# Side-chain chemistry of a minibinder against an alphaproteobacterial metal-binding protein

A surface that mixes charged groups, hydrophobic side chains and exposed backbone poses a difficult chemical problem. A partner must cover the nonpolar parts while compensating for any water it strips from the polar ones. Here that surface belonged to a metal-binding protein from Alphaproteobacteria, possibly a single domain of it, and the partner was a 90-residue minibinder. All structures and binding effects were computed, and only experiments could confirm them.

Target sequence: MDTLLLSRRHFVGSVRAVGLFAAMGGLISACSAAAPKRVPIMVHKDPNCGCCTAWADRMESTGDFTVTLINSEDMAAVKARLRVPLELASCHTTEAAGYVIEGHVPAADISRLLREKPSDIIGLAVPGMPAGSPGMETPDGRRDAYEVIAFTTGGRQSVFARHG

Starting binder: MKYRLFLVLGANVTEKEAKEAAKFLRKNGIPVKSQPFHPFVALAGPRISKKRAERVKKLFEKKFGASDDNDDSYNSARKKILLKIRREVD

Each trial made one mutation in the binder and was compared with the parent sequence, meaning the best design up to that point.

## 1. p.Lys33Pro

Lys33, in a binder loop, lay against the target's Asp144. The predicted effect of replacing it with proline was positive, and the mutation was kept. Pro33 only grazed Asp144, and binder Phe40 and Val41 lost some contacts, so the contacts did not explain the gain. Proline restricts backbone rotation and may have steadied the loop.

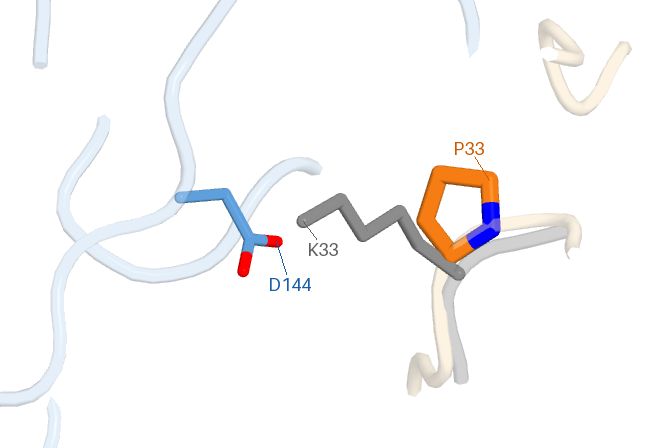
The p.Lys33Pro mutation beside target Asp144, with the old side chain gray, the new one orange and the target blue. Each close-up shows one of several predicted models, with close polar atoms joined by dashes; some don't hold up in repeat predictions, and the text doesn't count them.

## 2. p.Arg78His

Histidine replaced Arg78 in the binder's third helix, where arginine formed a salt bridge with target Asp74 and touched Ala76. Predicted binding was essentially unchanged, so the parent sequence stood. His78 met target Leu86 instead, while binder Ala77 lost that contact. The salt bridge appeared dispensable.

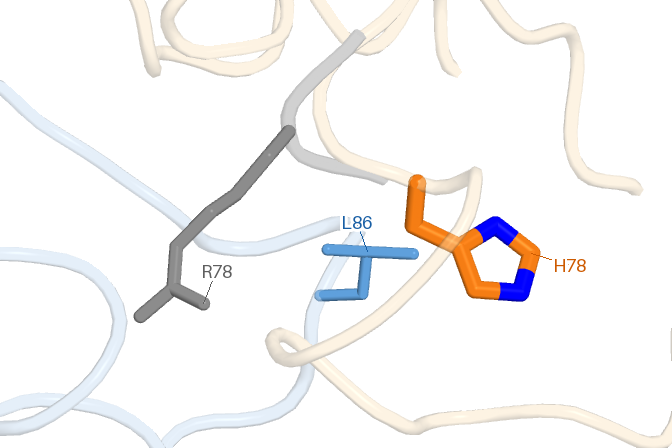
The p.Arg78His mutation near target Leu86, with the old binder superimposed on the new model.

## 3. p.Arg78Lys

The same arginine, paired with target Asp74, was changed to lysine. The predicted effect was neutral, and Arg78 stayed. Lysine preserved the salt bridge but not the contact with target Ala76. Since keeping and losing the bridge gave similar results, this position probably contributed little.

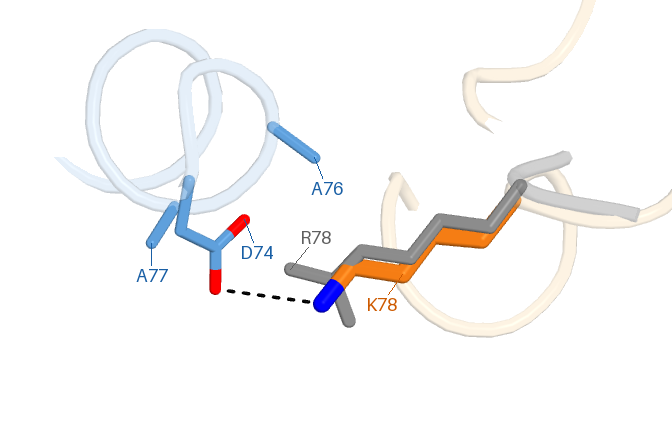
The p.Arg78Lys mutation with target Asp74, Ala76 and Ala77.

## 4. p.Phe6Trp

Phe6, on the binder's first strand, rested against target Glu87. Tryptophan there was predicted to diminish binding sharply and was rejected. Its larger ring reached target Leu88 and Pro127 as well as Glu87, and binder Phe40 and Val41 regained contacts. More contact need not mean a better fit: the bulky indole may have been hard to accommodate.

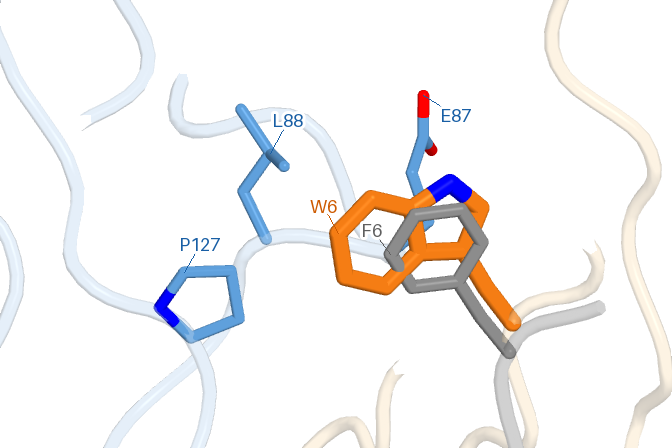
The p.Phe6Trp mutation among target Glu87, Leu88 and Pro127.

## 5. p.Asp72Met

Binder loop residue Asp72, which just brushed target Leu86, became methionine. This variant was expected to be a weaker binder and was dropped. Met72 settled against Leu86, a seemingly suitable hydrophobic pairing that left the loss unexplained. Aspartate may have supported the loop's shape.

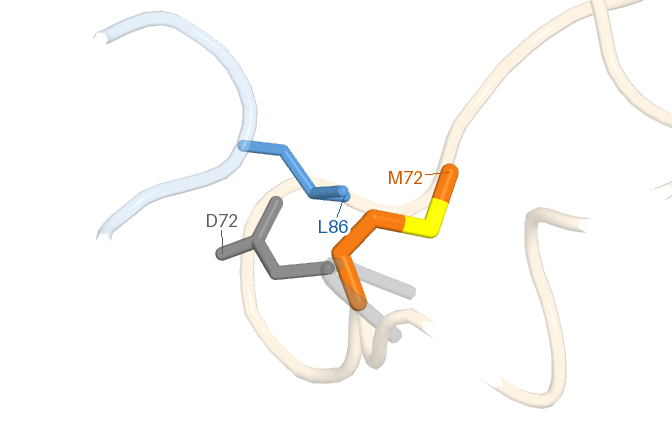
The p.Asp72Met mutation next to target Leu86.

## 6. p.Glu88Gln

Glu88, in the binder's terminal loop, sat close to another negative charge, target Glu147. Glutamine was predicted to boost binding and entered the parent sequence. Gln88 hydrogen-bonded to target Gln157, binder Val89 gained a backbone hydrogen bond with that same residue, and binder Ala44 met target Pro127. An amide is about the size of a carboxylate but is neutral and can donate hydrogen bonds, so it probably relieved repulsion and let the tail settle.

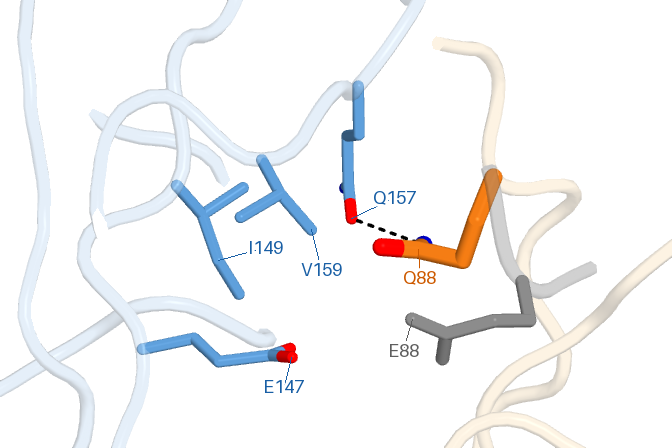
The p.Glu88Gln mutation with target Glu147, Ile149, Gln157 and Val159.

## 7. p.Phe6Leu

Binder Phe6, now touching target Glu87, Leu88 and Ile149, was exchanged for leucine. The predicted effect was strongly negative, and phenylalanine remained. Leu6 reached only Glu87. Elsewhere, the binder lost the Arg86 salt bridge, the Gln88 hydrogen bond and the Ala44 contact. A smaller, branched side chain apparently could not span the patch as the flat ring had.

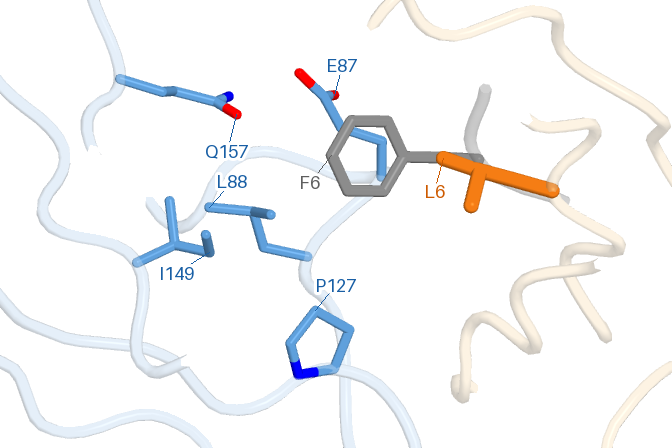
The p.Phe6Leu mutation among target Glu87, Leu88, Pro127, Ile149 and Gln157.

## 8. p.Phe6Tyr

Tyrosine added a hydroxyl to the binder ring that lay against target Glu87, Leu88 and Ile149. The mutation was predicted to diminish binding and was not kept. The Ile149 contact and binder Gln88's hydrogen bond disappeared, although binder Arg47 and Asp90 gained salt bridges to target Glu147 and Arg162, respectively. In this parent sequence, the new ion pairs apparently did not repay those losses.

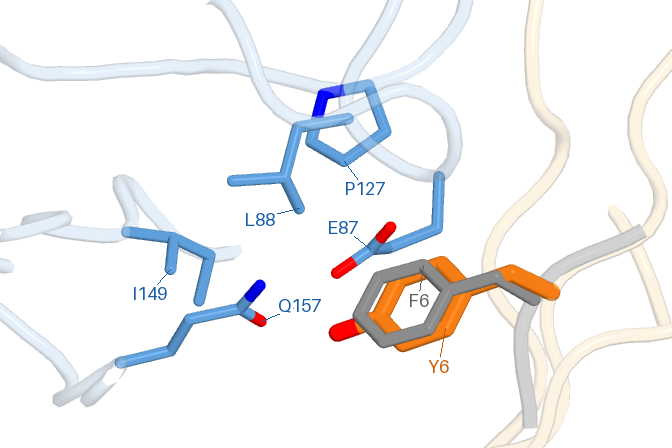
The p.Phe6Tyr mutation with target Glu87, Leu88, Pro127, Ile149 and Gln157.

## 9. p.Ala42Thr

Ala42, on the binder's second strand, touched target Glu87 and made backbone hydrogen bonds with Ala89 and Gly128. With threonine there, the design was expected to be a weaker binder, so alanine stayed. Thr42 retained both bonds and added others to the backbone of target Glu87 and Ala89. The contacts alone did not explain the loss, but fitting a branched, polar side chain so near the target may have cost more than it returned.

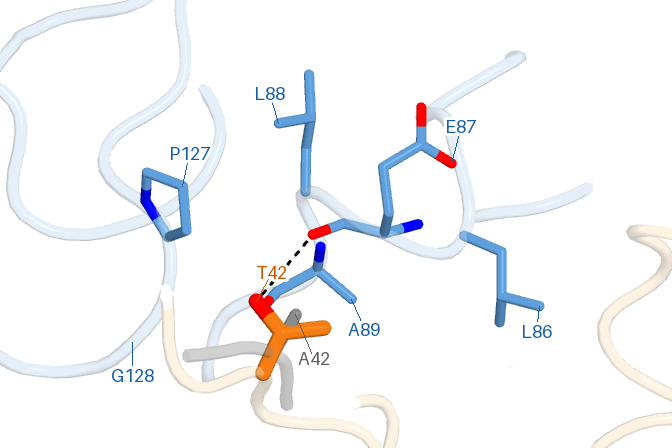
The p.Ala42Thr mutation beside target Leu86 through Ala89, Pro127 and Gly128.

## 10. p.Arg4Lys

On the binder's first strand, Arg4 formed a salt bridge with target Glu147 and leaned on Ile149. Lysine made no appreciable difference to predicted binding and was not adopted. It kept both interactions, suggesting that either long, positive side chain could serve.

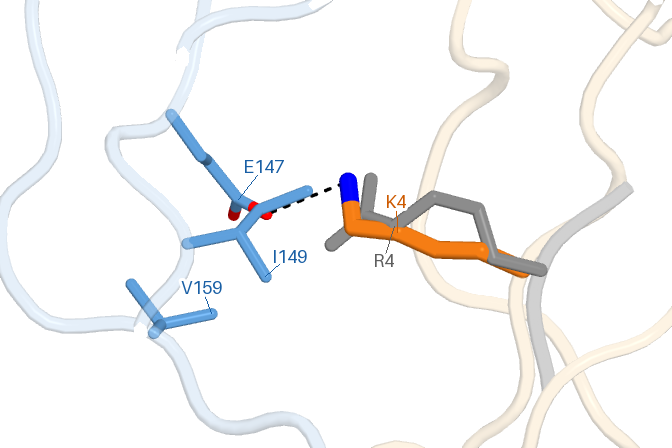
The p.Arg4Lys mutation with target Glu147, Ile149 and Val159.

## 11. p.Arg4His

Histidine next replaced the binder arginine that engaged target Glu147 and Ile149. A much weaker binder was expected, and the mutation was discarded. His4 scarcely reached Glu147 and no longer lay against Ile149. Histidine is shorter than arginine or lysine and mostly uncharged at neutral pH, so it probably lacked both the reach and the charge.

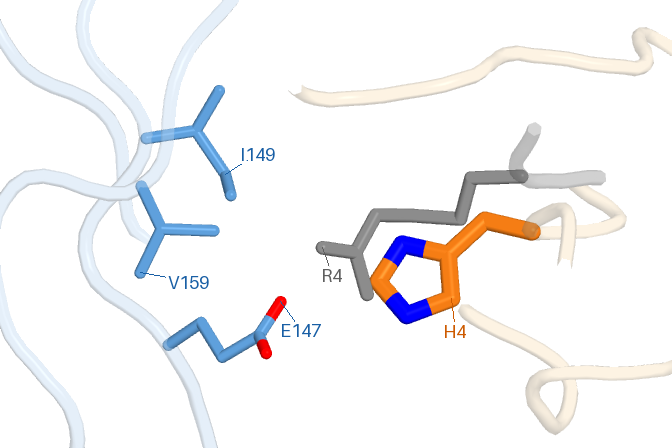
The p.Arg4His mutation near target Glu147, Ile149 and Val159.

## 12. p.Arg86Glu

Arg86, on the binder's third strand, formed a salt bridge with target Glu87 and touched Gln157. Reversing its charge with glutamate had a negative predicted effect, so arginine was retained. Glu86 still contacted both residues, but now placed one carboxylate near another. Repulsion in place of attraction was the likely cause.

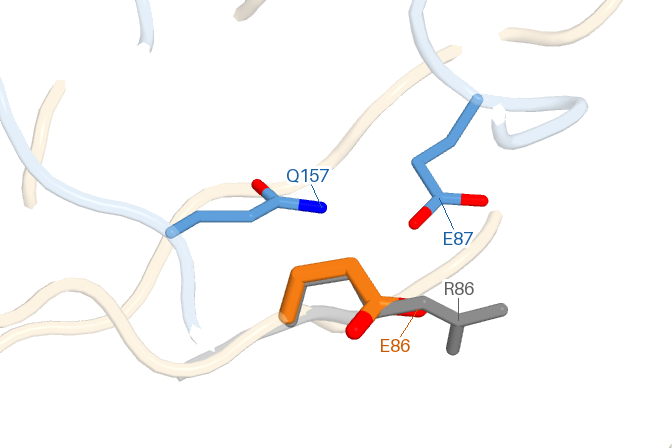
The p.Arg86Glu mutation with target Glu87 and Gln157.

## 13. p.Ala42Tyr

Tyrosine replaced binder Ala42, whose backbone paired with target Ala89 and Gly128. Predicted binding fell steeply, and the parent sequence stood. Tyr42 lost both backbone bonds and only skimmed target Pro127, Gly128 and Met129. The large ring probably kept the strand from approaching closely enough to pair.

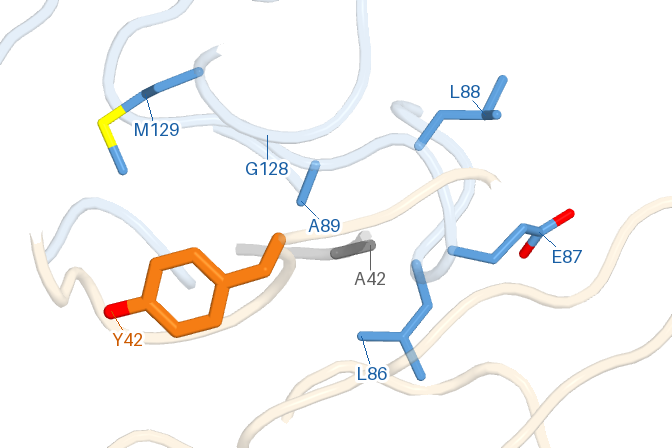
The p.Ala42Tyr mutation beside target Leu86 through Ala89, Gly128 and Met129.

## 14. p.Ala42Leu

The same backbone-paired alanine, next to target Glu87, became leucine. This mutation was predicted to diminish binding greatly and was set aside. Leu42 touched target Glu87 and Ala89, but the backbone bonds vanished, as did binder Arg4's salt bridge. The series suggested a size limit: threonine preserved the pairing at a cost, whereas leucine and tyrosine broke it.

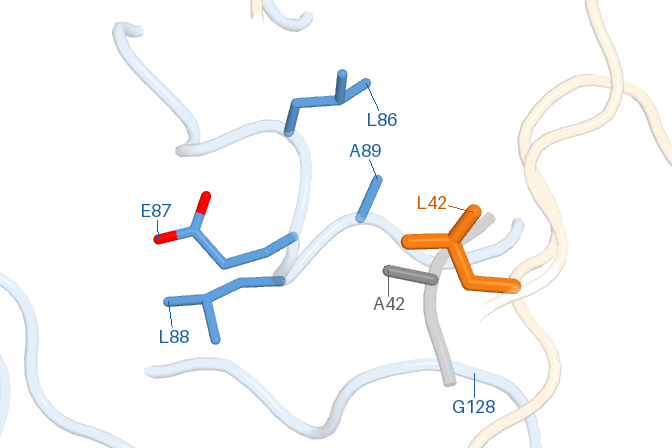
The p.Ala42Leu mutation beside target Leu86 through Ala89 and Gly128.

## 15. p.Asp71Glu

Asp71, a binder loop residue without a consistent target contact, was lengthened to glutamate. The variant was expected to be a stronger binder and became the parent sequence. Glu71 made only glancing contact with target Leu86, but binder Lys84 gained a salt bridge to target Glu87, and binder Val89 met target Arg156. The benefit was probably indirect, perhaps through a shift in how the binder sat.

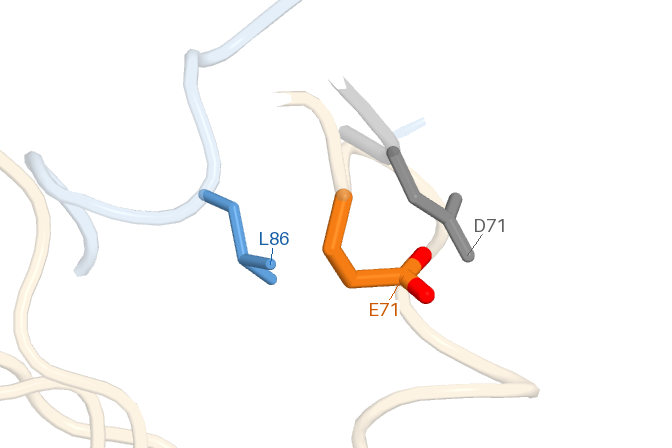
The p.Asp71Glu mutation near target Leu86.

## 16. p.Phe6Tyr

Tyrosine was tried in the updated parent sequence, where Phe6 contacted target Glu87, Leu88, Ile149 and Gln157. Predicted binding stayed about level, and Phe6 was retained. Tyr6 traded Ile149 and Gln157 for target Pro127. Among other shifts, binder Val89 gained a backbone hydrogen bond with target Val159, which may have offset the losses. The contrast with trial 8 suggested that tyrosine's cost depended on the surrounding sequence.

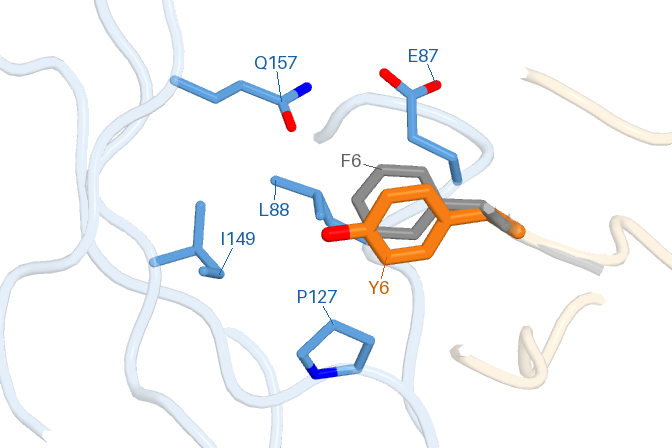
The p.Phe6Tyr mutation among target Glu87, Leu88, Pro127, Ile149 and Gln157.

## 17. p.Ser34Gly

Binder loop residue Ser34, in marginal contact with target Asp144, became glycine. The predicted effect was negligible, and serine stayed. Gly34 brushed Asp144 just as lightly, implying that the serine side chain added little.

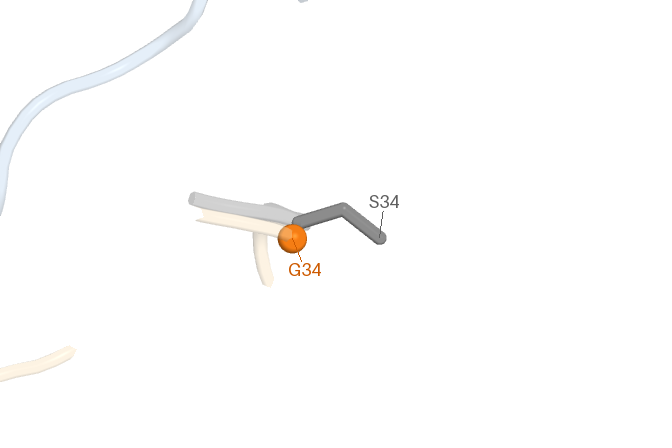
The p.Ser34Gly mutation, with no target residue near enough to be drawn.

## 18. p.Phe40Asp

Phe40, on the binder's second strand, rested on target Ala76. Aspartate in its place was predicted to boost binding and was carried forward. Asp40 only grazed target Ala89 and Ser90, while binder Pro33 and Val89 gained contacts with target Pro130 and Ser158, respectively. Aspartate's own contacts did not explain the gain, but removing a bulky ring may have let the binder seat better elsewhere.

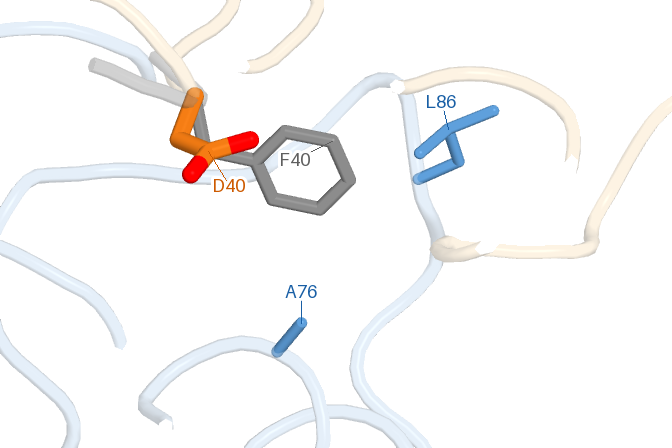
The p.Phe40Asp mutation with target Ala76 and Leu86.

## The resulting design

The best design overall came from trial 18 and combined p.Lys33Pro, p.Phe40Asp, p.Asp71Glu and p.Glu88Gln. It was expected to be a far stronger binder than the starting sequence, and its interface was modelled with confidence.

Final binder: MKYRLFLVLGANVTEKEAKEAAKFLRKNGIPVPSQPFHPDVALAGPRISKKRAERVKKLFEKKFGASDDNEDSYNSARKKILLKIRRQVD

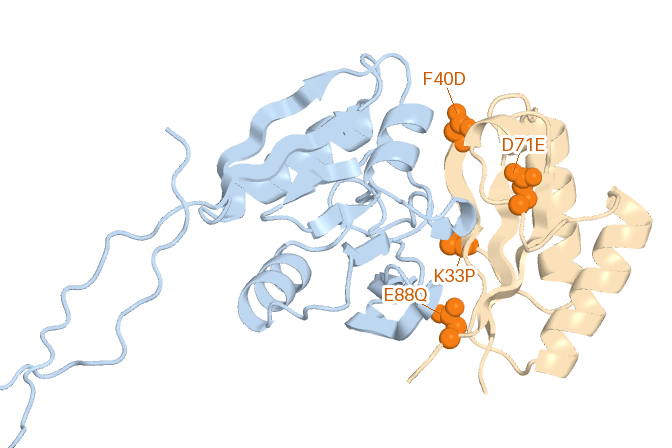
The whole final complex, with the target pale blue, the binder pale orange and the side chains that differ from the start as orange spheres.

## What the predictions favored

Three binder strand positions appeared to carry the interface. At position 42, the predictions favored a small residue, alanine, whose backbone could pair with target Ala89 and Gly128. At position 6, they favored phenylalanine across target Glu87, Leu88 and Ile149, with tyrosine at best its equal. At position 4, they favored a long, positive side chain, arginine or lysine, reaching target Glu147.

Around this core, the preferred binder offered positive Arg86 and Lys84 to target Glu87, and neutral Gln88 to target Gln157. Binder Pro33, Asp40 and Glu71 seemed to help indirectly, while positions 34 and 78 tolerated the changes tried. Binder Gln35, His38 and Tyr74 also contacted the target but were never varied, so their importance remained untested.

The predictions argued against enlarging binder position 42, putting leucine or tryptophan at 6, histidine at 4 or methionine at 72, and placing acidic side chains at 86 or 88, opposite the target's glutamates. Overall, they favored close fit and compatible charge over simply adding contacts.